Designing a minibinder for nicotinate phosphoribosyltransferase

The target is nicotinate phosphoribosyltransferase from Enterobacterales, an enzyme of NAD biosynthesis; the sequence may cover only one domain. Its site combines a largely hydrophobic helical surface with nearby strands and arginine-rich loops.

Target: MMNISGSLLCLSLRPTILTGYASSALTPEQVTVSNDNGKLDIRLSGPWREVILWEVPLLAVISEMVHRYRSPQADVAQALDTLESKLVDFSALTAGLDMSRFHLMDFGTRRRFSREVQETIVKRLQQESWFVGTSNYDLARRLSLTPMGTQAHEWFQAHQQISPDLANSQRAALAAWLEEYPDQLGIALTDCITMDAFLRDFGVEFASRYQGLRHDSGDPVEWGEKAIAHYEKLGIDPQSKTLVFSDNLDLRKAVELYRHFSSRVQLSFGIGTRLTCDIPQVKPLNIVIKLVECNGKPVAKLSDSPGKNYLPR

Starting binder: GDDEVEDYFETFVDEVEGYINGGSDDAYDYFDDDFDDDDDDDLDDDPDLVRRVARNLLFVLLLYAAWRRRQ

Modelled complex:
Amino acid sequence: MMNISGSLLCLSLRPTILTGYASSALTPEQVTVSNDNGKLDIRLSGPWREVILWEVPLLAVISEMVHRYRSPQADVAQALDTLESKLVDFSALTAGLDMSRFHLMDFGTRRRFSREVQETIVKRLQQESWFVGTSNYDLARRLSLTPMGTQAHEWFQAHQQISPDLANSQRAALAAWLEEYPDQLGIALTDCITMDAFLRDFGVEFASRYQGLRHDSGDPVEWGEKAIAHYEKLGIDPQSKTLVFSDNLDLRKAVELYRHFSSRVQLSFGIGTRLTCDIPQVKPLNIVIKLVECNGKPVAKLSDSPGKNYLPR
Amino acid sequence: GDDEVEDYFETFVDEVEGYINGGSDDAYDYFDDDFDDDDDDDLDDDPDLVRRVARNLLFVLLLYAAWRRRQ
Repeated sequence: MMNISGSLLCLSLRPTILTGYASSALTPEQVTVSNDNGKLDIRLSGPWREVILWEVPLLAVISEMVHRYRSPQADVAQALDTLESKLVDFSALTAGLDMSRFHLMDFGTRRRFSREVQETIVKRLQQESWFVGTSNYDLARRLSLTPMGTQAHEWFQAHQQISPDLANSQRAALAAWLEEYPDQLGIALTDCITMDAFLRDFGVEFASRYQGLRHDSGDPVEWGEKAIAHYEKLGIDPQSKTLVFSDNLDLRKAVELYRHFSSRVQLSFGIGTRLTCDIPQVKPLNIVIKLVECNGKPVAKLSDSPGKNYLPR
Repeated sequence: GDDEVEDYFETFVDEVEGYINGGSDDAYDYFDDDFDDDDDDDLDDDPDLVRRVARNLLFVLLLYAAWRRRQ
């Protein structure tokens, strides 16, 4: 079960359902909305393949409703002006660098100020040689960009429930992904338990087949050094692998990581709120959908950052 | 208003259609996480906001159900 201000979502994983998803559609019965004594309660329930598709559209619409209510004066021109100012700073920070290995992706749908703001920001970034895609499929299709995505925490959390042994659930999730997407060398999410626990399960067979790893919590420099050291320990050239940095980034932080790692590993940077909801005097809405139950059993996420751990009750 | 809900509905359909019709084998059944998930925003501090969001979202979902039946 995913939770928005108390909502719960139950997912059921069946790999063969994934091959038919293009013919399936979301059903409204999967979503309930109520005002429980002044608390917004939104619940998503159903097969994981179907209900995970609700997350981004729901959060995007809810975020836009809240942003327009709280900040009715904000507009697209202010968002674009802020971006242009950041691009001036970016040009200064990157003067003299070889930027041929710098790759930026838009990950900003969930907490965008509005649909119009995200579209304007992405259209502007398209002019930059280092901008490579968006996680927004509608926008990618309309603008002829590459749709970008990685594994979700819910994939690993759901496998905690279907595995007969919790200690093997992460390996089961890693193996199931490769079975489902055999021709697409994936980027593995590393923080559903901890990076150290992930690396113990990420042996040479997985490490050889996966295209790379994604950072989403904890100190990114420490994480990246652990990732590179792990590939070296396994005899895998880190230059053949991609590290995706996606946690609380802005352009300045992306440049700092680029300077640190670019000679040793391939890199991509996902920026969300700091692209699509960076407007003067606007506070971006910070809500998430959390998987809290699968097959009637609680699931848990432990992360490498303080305050990002979720323990089922 | 009614125009406000229809705008949100149009946005919702476009996003859902994008994910459903994203249409290639490299479209994962995987949503991107927002990359800043430290604190939940407390919508409960503003009961009028909660009522507005709940009502508008319910209407968006009802319009989506009607739209789905015509597809």

The binder has 71 residues, with two helices joined by a long acidic loop. All structures and binding effects here are computational predictions, with no experimental measurements behind them. Each mutant is made from, and compared with, the template, the best design so far. Mutations always refer to the binder.

Q: What does Y19F+F35L+L49F+Y64H do to the starting design?

A: Predicted binding is far weaker, and the mutant cannot be placed reliably on the target. In the template, binder Y19 hydrogen-bonds to the backbone of target S135, which phenylalanine cannot do. Binder F35 lies against target F107, R214 and S246, and the binder's L49 and Y64 cover target Y69 and W54, respectively. Any of these changes could be responsible.

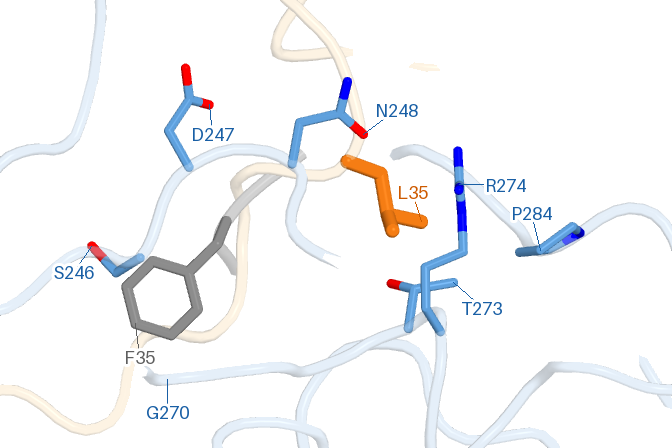
F35L near target S246, T273 and P284, with the mutant laid onto the earlier pose (old side chain gray, new orange, target blue). Throughout, dashed lines are the polar contacts of just the one model drawn; the text follows the consensus of the predictions, so the two can differ.

Q: How does E15Q+Y30I fare?

A: Predicted affinity is about the same. In helix 1, binder Q15 keeps the hydrogen bond to target N136, giving up a salt bridge with target R112 but also escaping the like charge of target D138. These effects may cancel. In the loop, binder I30 meets target A152 as the pose shifts.

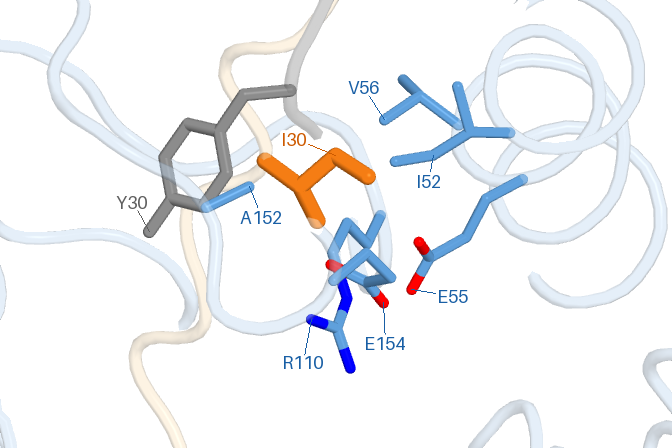
Y30I near target I52, V56 and A152, with the old binder laid onto the new pose.

Q: What follows from F12N+D36S?

A: The mutant is predicted to bind worse. Binder F12 covers target W54, P57, L58 and V61, whereas asparagine hydrogen-bonds to target R112 instead. Leaving that hydrophobic patch is a plausible cost, though the pose also moves and binder D14 loses its salt bridge with target R115. Binder S36 adds a backbone hydrogen bond to target N286.

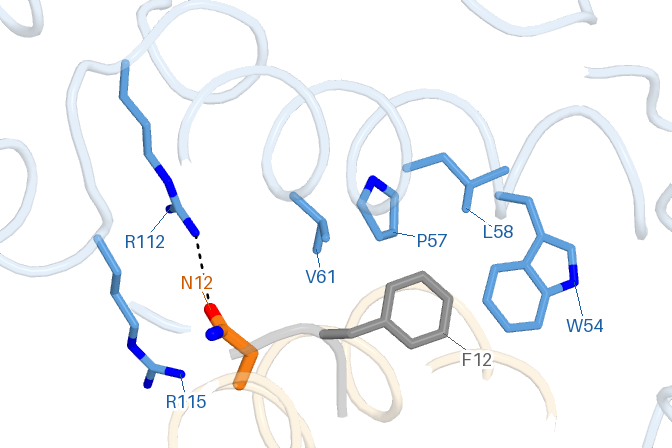
F12N among target W54, P57, V61 and R112.

Q: And A27F+D37Q?

A: Predicted binding is essentially unchanged. Both loop residues only graze the target in the template. In a shifted pose, binder F27 reaches target I52, while binder Q37 finds no lasting partner.

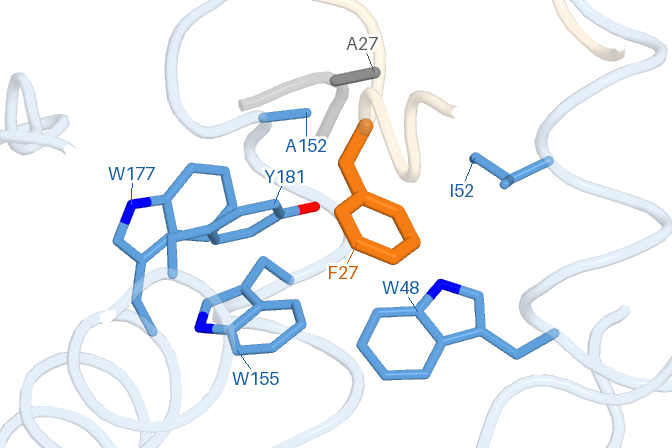
A27F near target I52, W177 and Y181, with the old binder laid onto the new pose.

Q: What is the effect of V16I+Y30E+D34P+L49I?

A: The mutant comes out level in the prediction. The binder's I16 and I49 keep their predecessors' partners and add target W54 and R70, respectively, and binder E30 hydrogen-bonds to target S135. Proline at 34, however, loses a salt bridge with target R111 and a hydrogen bond to target T273. Gains and losses may balance in the altered pose.

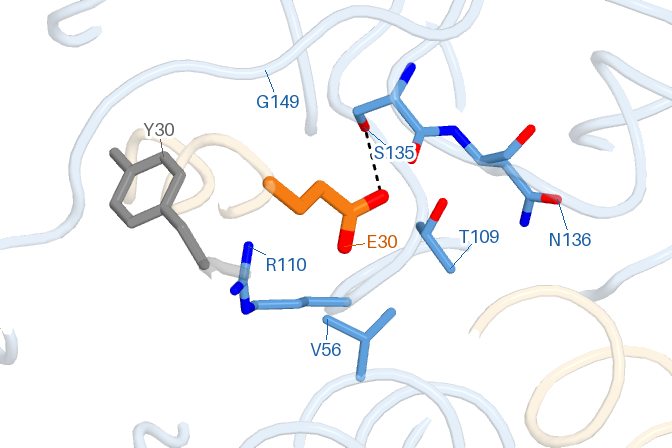
Y30E near target V56 and S135, with the old binder laid onto the new pose.

Q: How does T11E+D25R+Y30D+A65G compare?

A: It is expected to enhance affinity, and it becomes the template. Binder E11, in helix 1, gains a salt bridge with target R112 and contact with target V61, despite approaching the acidic target E64. In the loop, binder R25 rests on target L53, and binder D30 hydrogen-bonds to target H153 and R214, where tyrosine made only glancing contact. Binder G65 largely lets go of target P28. The pose shifts, pairing binder D29 with target R110. Better matching of acids to arginines may help, but no single mutation can be credited.

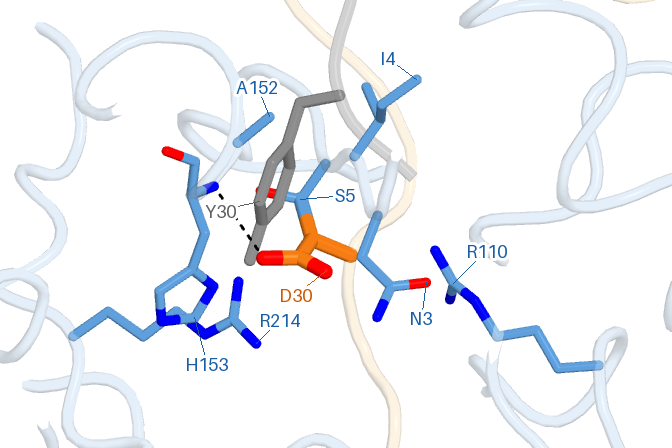
Y30D near target A152, H153 and R214, with the old binder laid onto the new pose.

Q: What happens with L43E+D46H+L49S+L57I?

A: Predicted affinity is lower. The binder's E43 and S49 both lose the leucines' contact with target V66, and binder H46 drops a hydrogen bond to target Y69. In helix 2, binder I57 trades target V33 for M65. Polar replacements probably cover this hydrophobic surface less well, although the pose changes too.

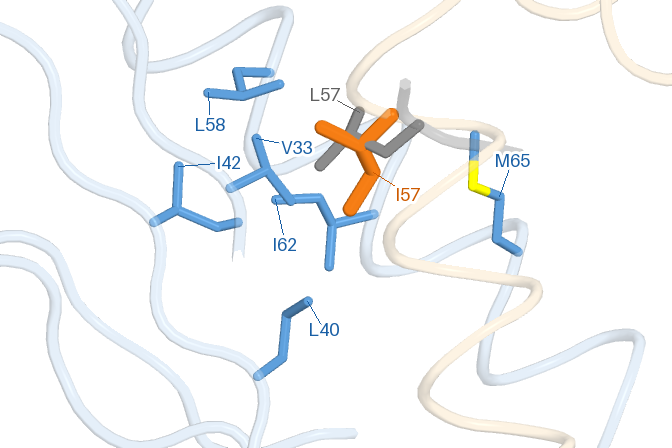
L57I among target V33, I42, I62 and M65.

Q: What about F12Y+N21D+G22A+L61W?

A: This mutant is predicted to bind far worse. The binder's Y12 and W61 both lose contact with target W54, suggesting that the larger side chains fit poorly around it. Binder D21 gains a salt bridge with target R141 and binder A22 meets target Y137, but the contacts alone do not explain so large a drop.

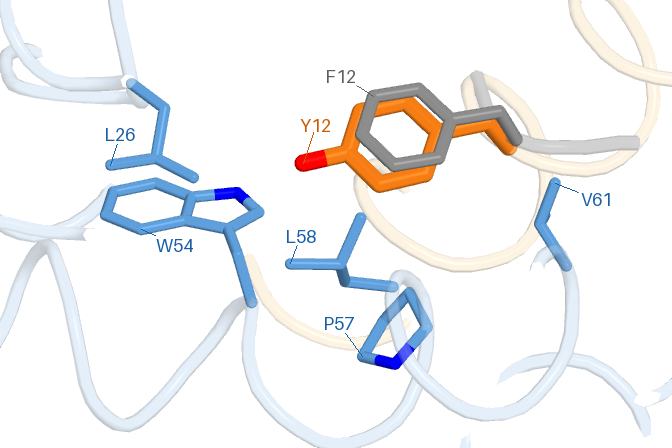
F12Y beside target W54, P57, L58 and V61.

Q: Where does Y19N+L61I land?

A: Predicted binding stays about the same. Binder N19 gives up the tyrosine's packing against target V56 and P57. Binder I61 keeps target V31 and W54 and adds P28. Either the tyrosine is dispensable here or the isoleucine compensates.

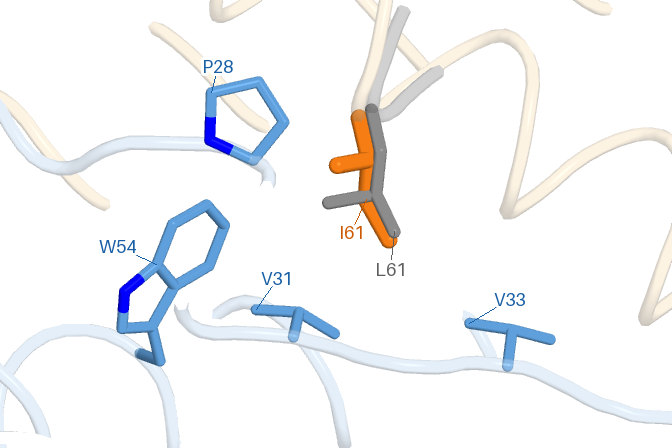
L61I among target P28, V31 and W54.

Q: What does G23P+D32S change?

A: Predicted affinity hardly moves. Binder P23 settles against target Y137 and P147, which glycine has no side chain to do. Binder S32 exchanges a salt bridge with target R111 for a backbone hydrogen bond to target D216, so the loop may simply be trading contacts.

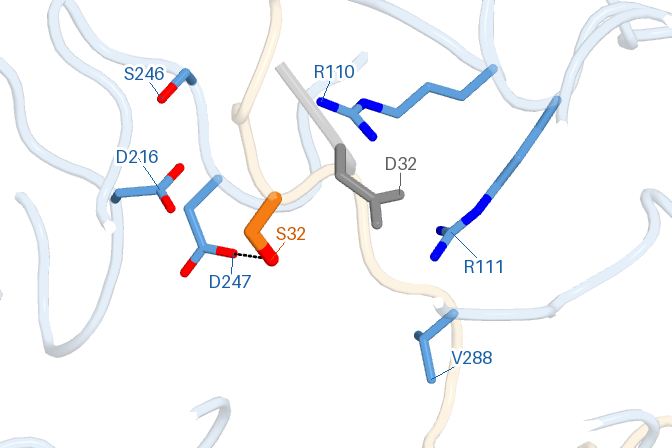
D32S near target R110, R111 and D216.

Q: How does E11A+R25W+Y28D+D46Y turn out?

A: It comes out behind in the prediction. Binder A11 loses the salt bridge with target R112, binder D28 loses the tyrosine's packing and hydrogen bond at target V56, and binder Y46 leaves target Y69. As the pose shifts, binder W25 moves from target L53 to W177 and Y181, apparently too little to offset the losses.

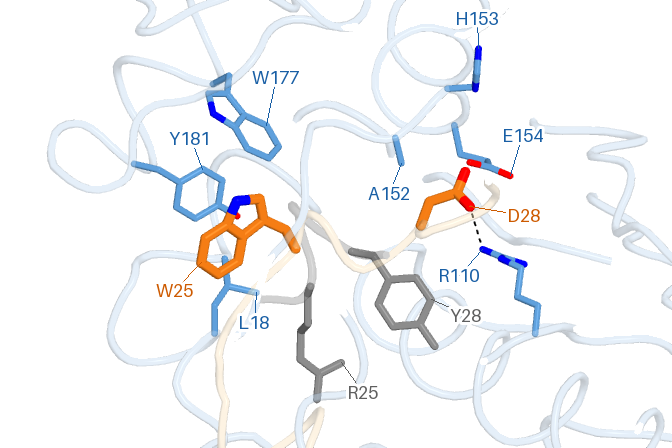
Y28D and R25W near target R110, W177 and Y181.

Q: What results from E11I+G18A+D29A+F35Y?

A: Predicted binding is similar to the template's. The binder's I11 and A29 forfeit salt bridges with target R112 and R110, respectively, so neither bridge looks indispensable. Binder A18 gains contact with target Y137 and D138, and binder Y35 moves from target T273 and P284 to V288. New packing in the shifted pose may make up the difference.

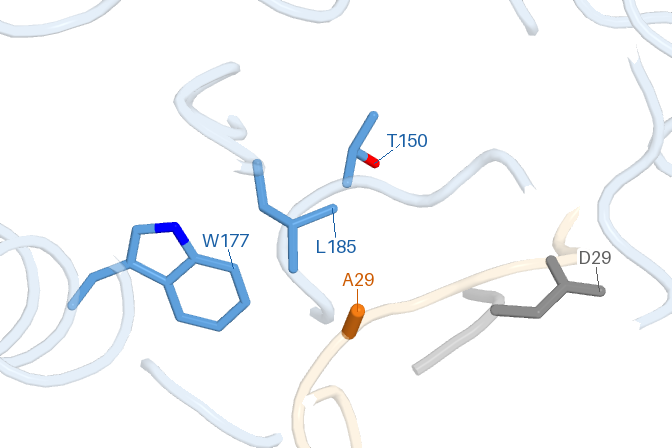
D29A near target T150, W177 and L185, with the old binder laid onto the new pose.

Q: And A27V+F31L+F35Y+Y64L?

A: These mutations are expected to reduce affinity. Binder F31 nestles among target F107, S135, T150, R214 and S246, while the smaller leucine packs against target V56 instead, a possible cause. Binder V27 also loosens from target W177, and binder Y35 turns to target R111. In helix 2, binder L64 retains target W54 and adds P28.

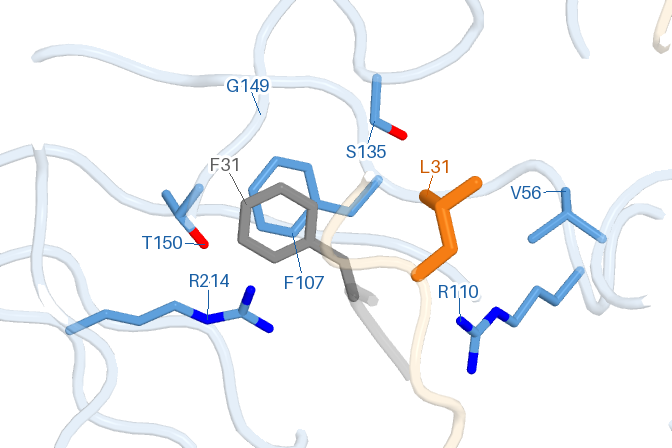
F31L near target V56, F107, T150 and R214.

Q: How does D33N+L49F perform?

A: Predicted binding is weaker. Binder D33 hydrogen-bonds to the backbone of target G272 and T273 and to the T273 side chain. Asparagine replaces these with a backbone-to-backbone bond to target N248, perhaps because that spot suits a charged acceptor. Binder F49 keeps target V66 and Y69, though its bulk cannot be ruled out as a cause.

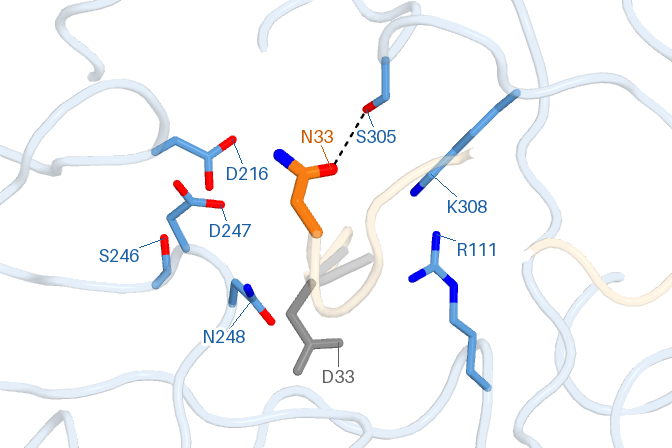
D33N near target S246, D247 and N248.

Q: What comes of G18S+Y28R+D30E+L58F?

A: Predicted affinity is roughly unchanged. The binder's S18 and R28 both reach target Y137, the arginine leaving target V56. Binder E30 swaps hydrogen bonds with target H153 for others with target T109 and S135, and binder F58 loses target V33. The loop seems able to find alternative polar partners.

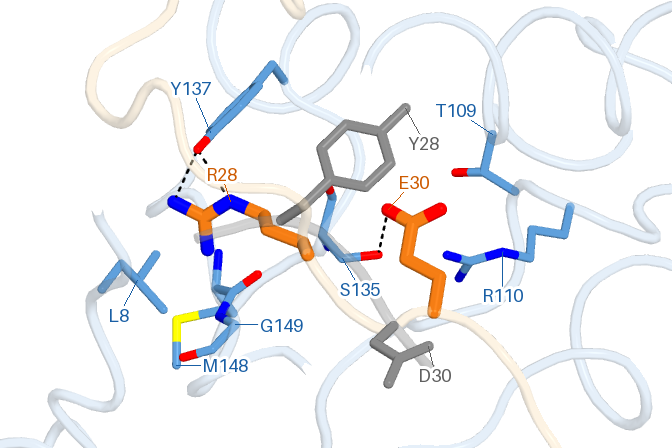
Y28R and D30E near target T109, S135 and Y137.

Q: What does F12L+D44N do?

A: The mutant comes out ahead in the prediction and becomes the template. Binder L12 still covers target W54, P57 and V61, though no longer L58, so a compact hydrophobic side chain seems sufficient. Binder N44 stays against target K39 and adds a hydrogen bond to the backbone of target L40, as its amide can. Binder L61 also gains target P28, and binder R68 bonds to the backbone of target L26. Either mutation could drive the gain.

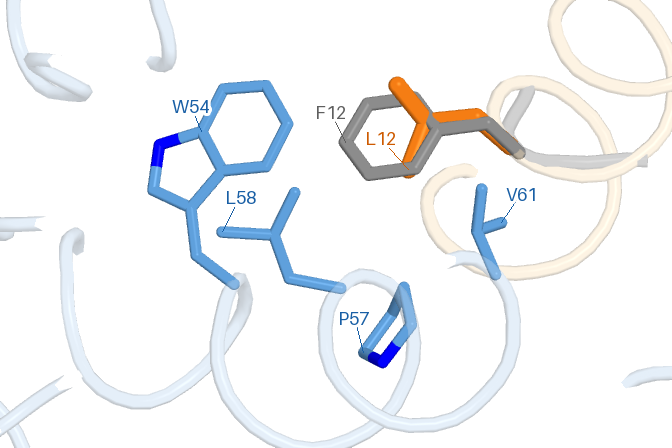
F12L beside target W54, P57, L58 and V61.

Q: Which design is best overall?

A: This last template, carrying T11E+F12L+D25R+Y30D+D44N+A65G. It is predicted to bind far better than the starting design, with a confidently modelled interface.

Final binder: GDDEVEDYFEELVDEVEGYINGGSRDAYDDFDDDFDDDDDDDLNDDPDLVRRVARNLLFVLLLYGAWRRRQ

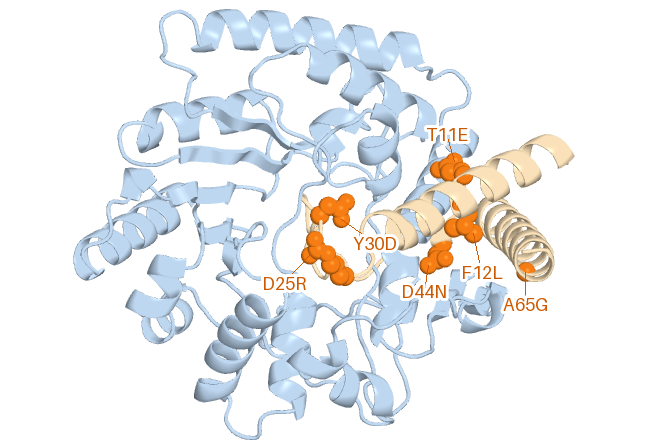
The whole final complex, with the target pale blue, the binder pale orange and side chains that differ from the start as orange spheres.

Q: What does this target want from a binder?

A: The predictions favor hydrophobic coverage by both helices, although no mutation was tested alone. The binder's Y8, L12 and V16 cover target W54, P57, V61 and M65. Its L43, L49, V53, L57 and L61 cover the stretch from target V66 and Y69 to V31 and W54. Leucine suits binder position 12, and leucine or isoleucine suits 49 and 61.

Around this core, the predictions favor acids facing arginines: the binder's E11, D14 and E15 for target R112 and R115, and its D29, D30 and D32 for target R110 and R111, though several are replaceable. They also favor keeping binder F31 against target R214, with hydrogen bonds from the binder's D33, N44 and D46 to target T273, L40 and Y69, respectively.

The changes to avoid, each seen only in combinations predicted to bind worse, are asparagine or tyrosine at binder position 12, tryptophan at 61, glutamate at 43, serine or phenylalanine at 49, and replacement of the binder's F31, D33 or D46.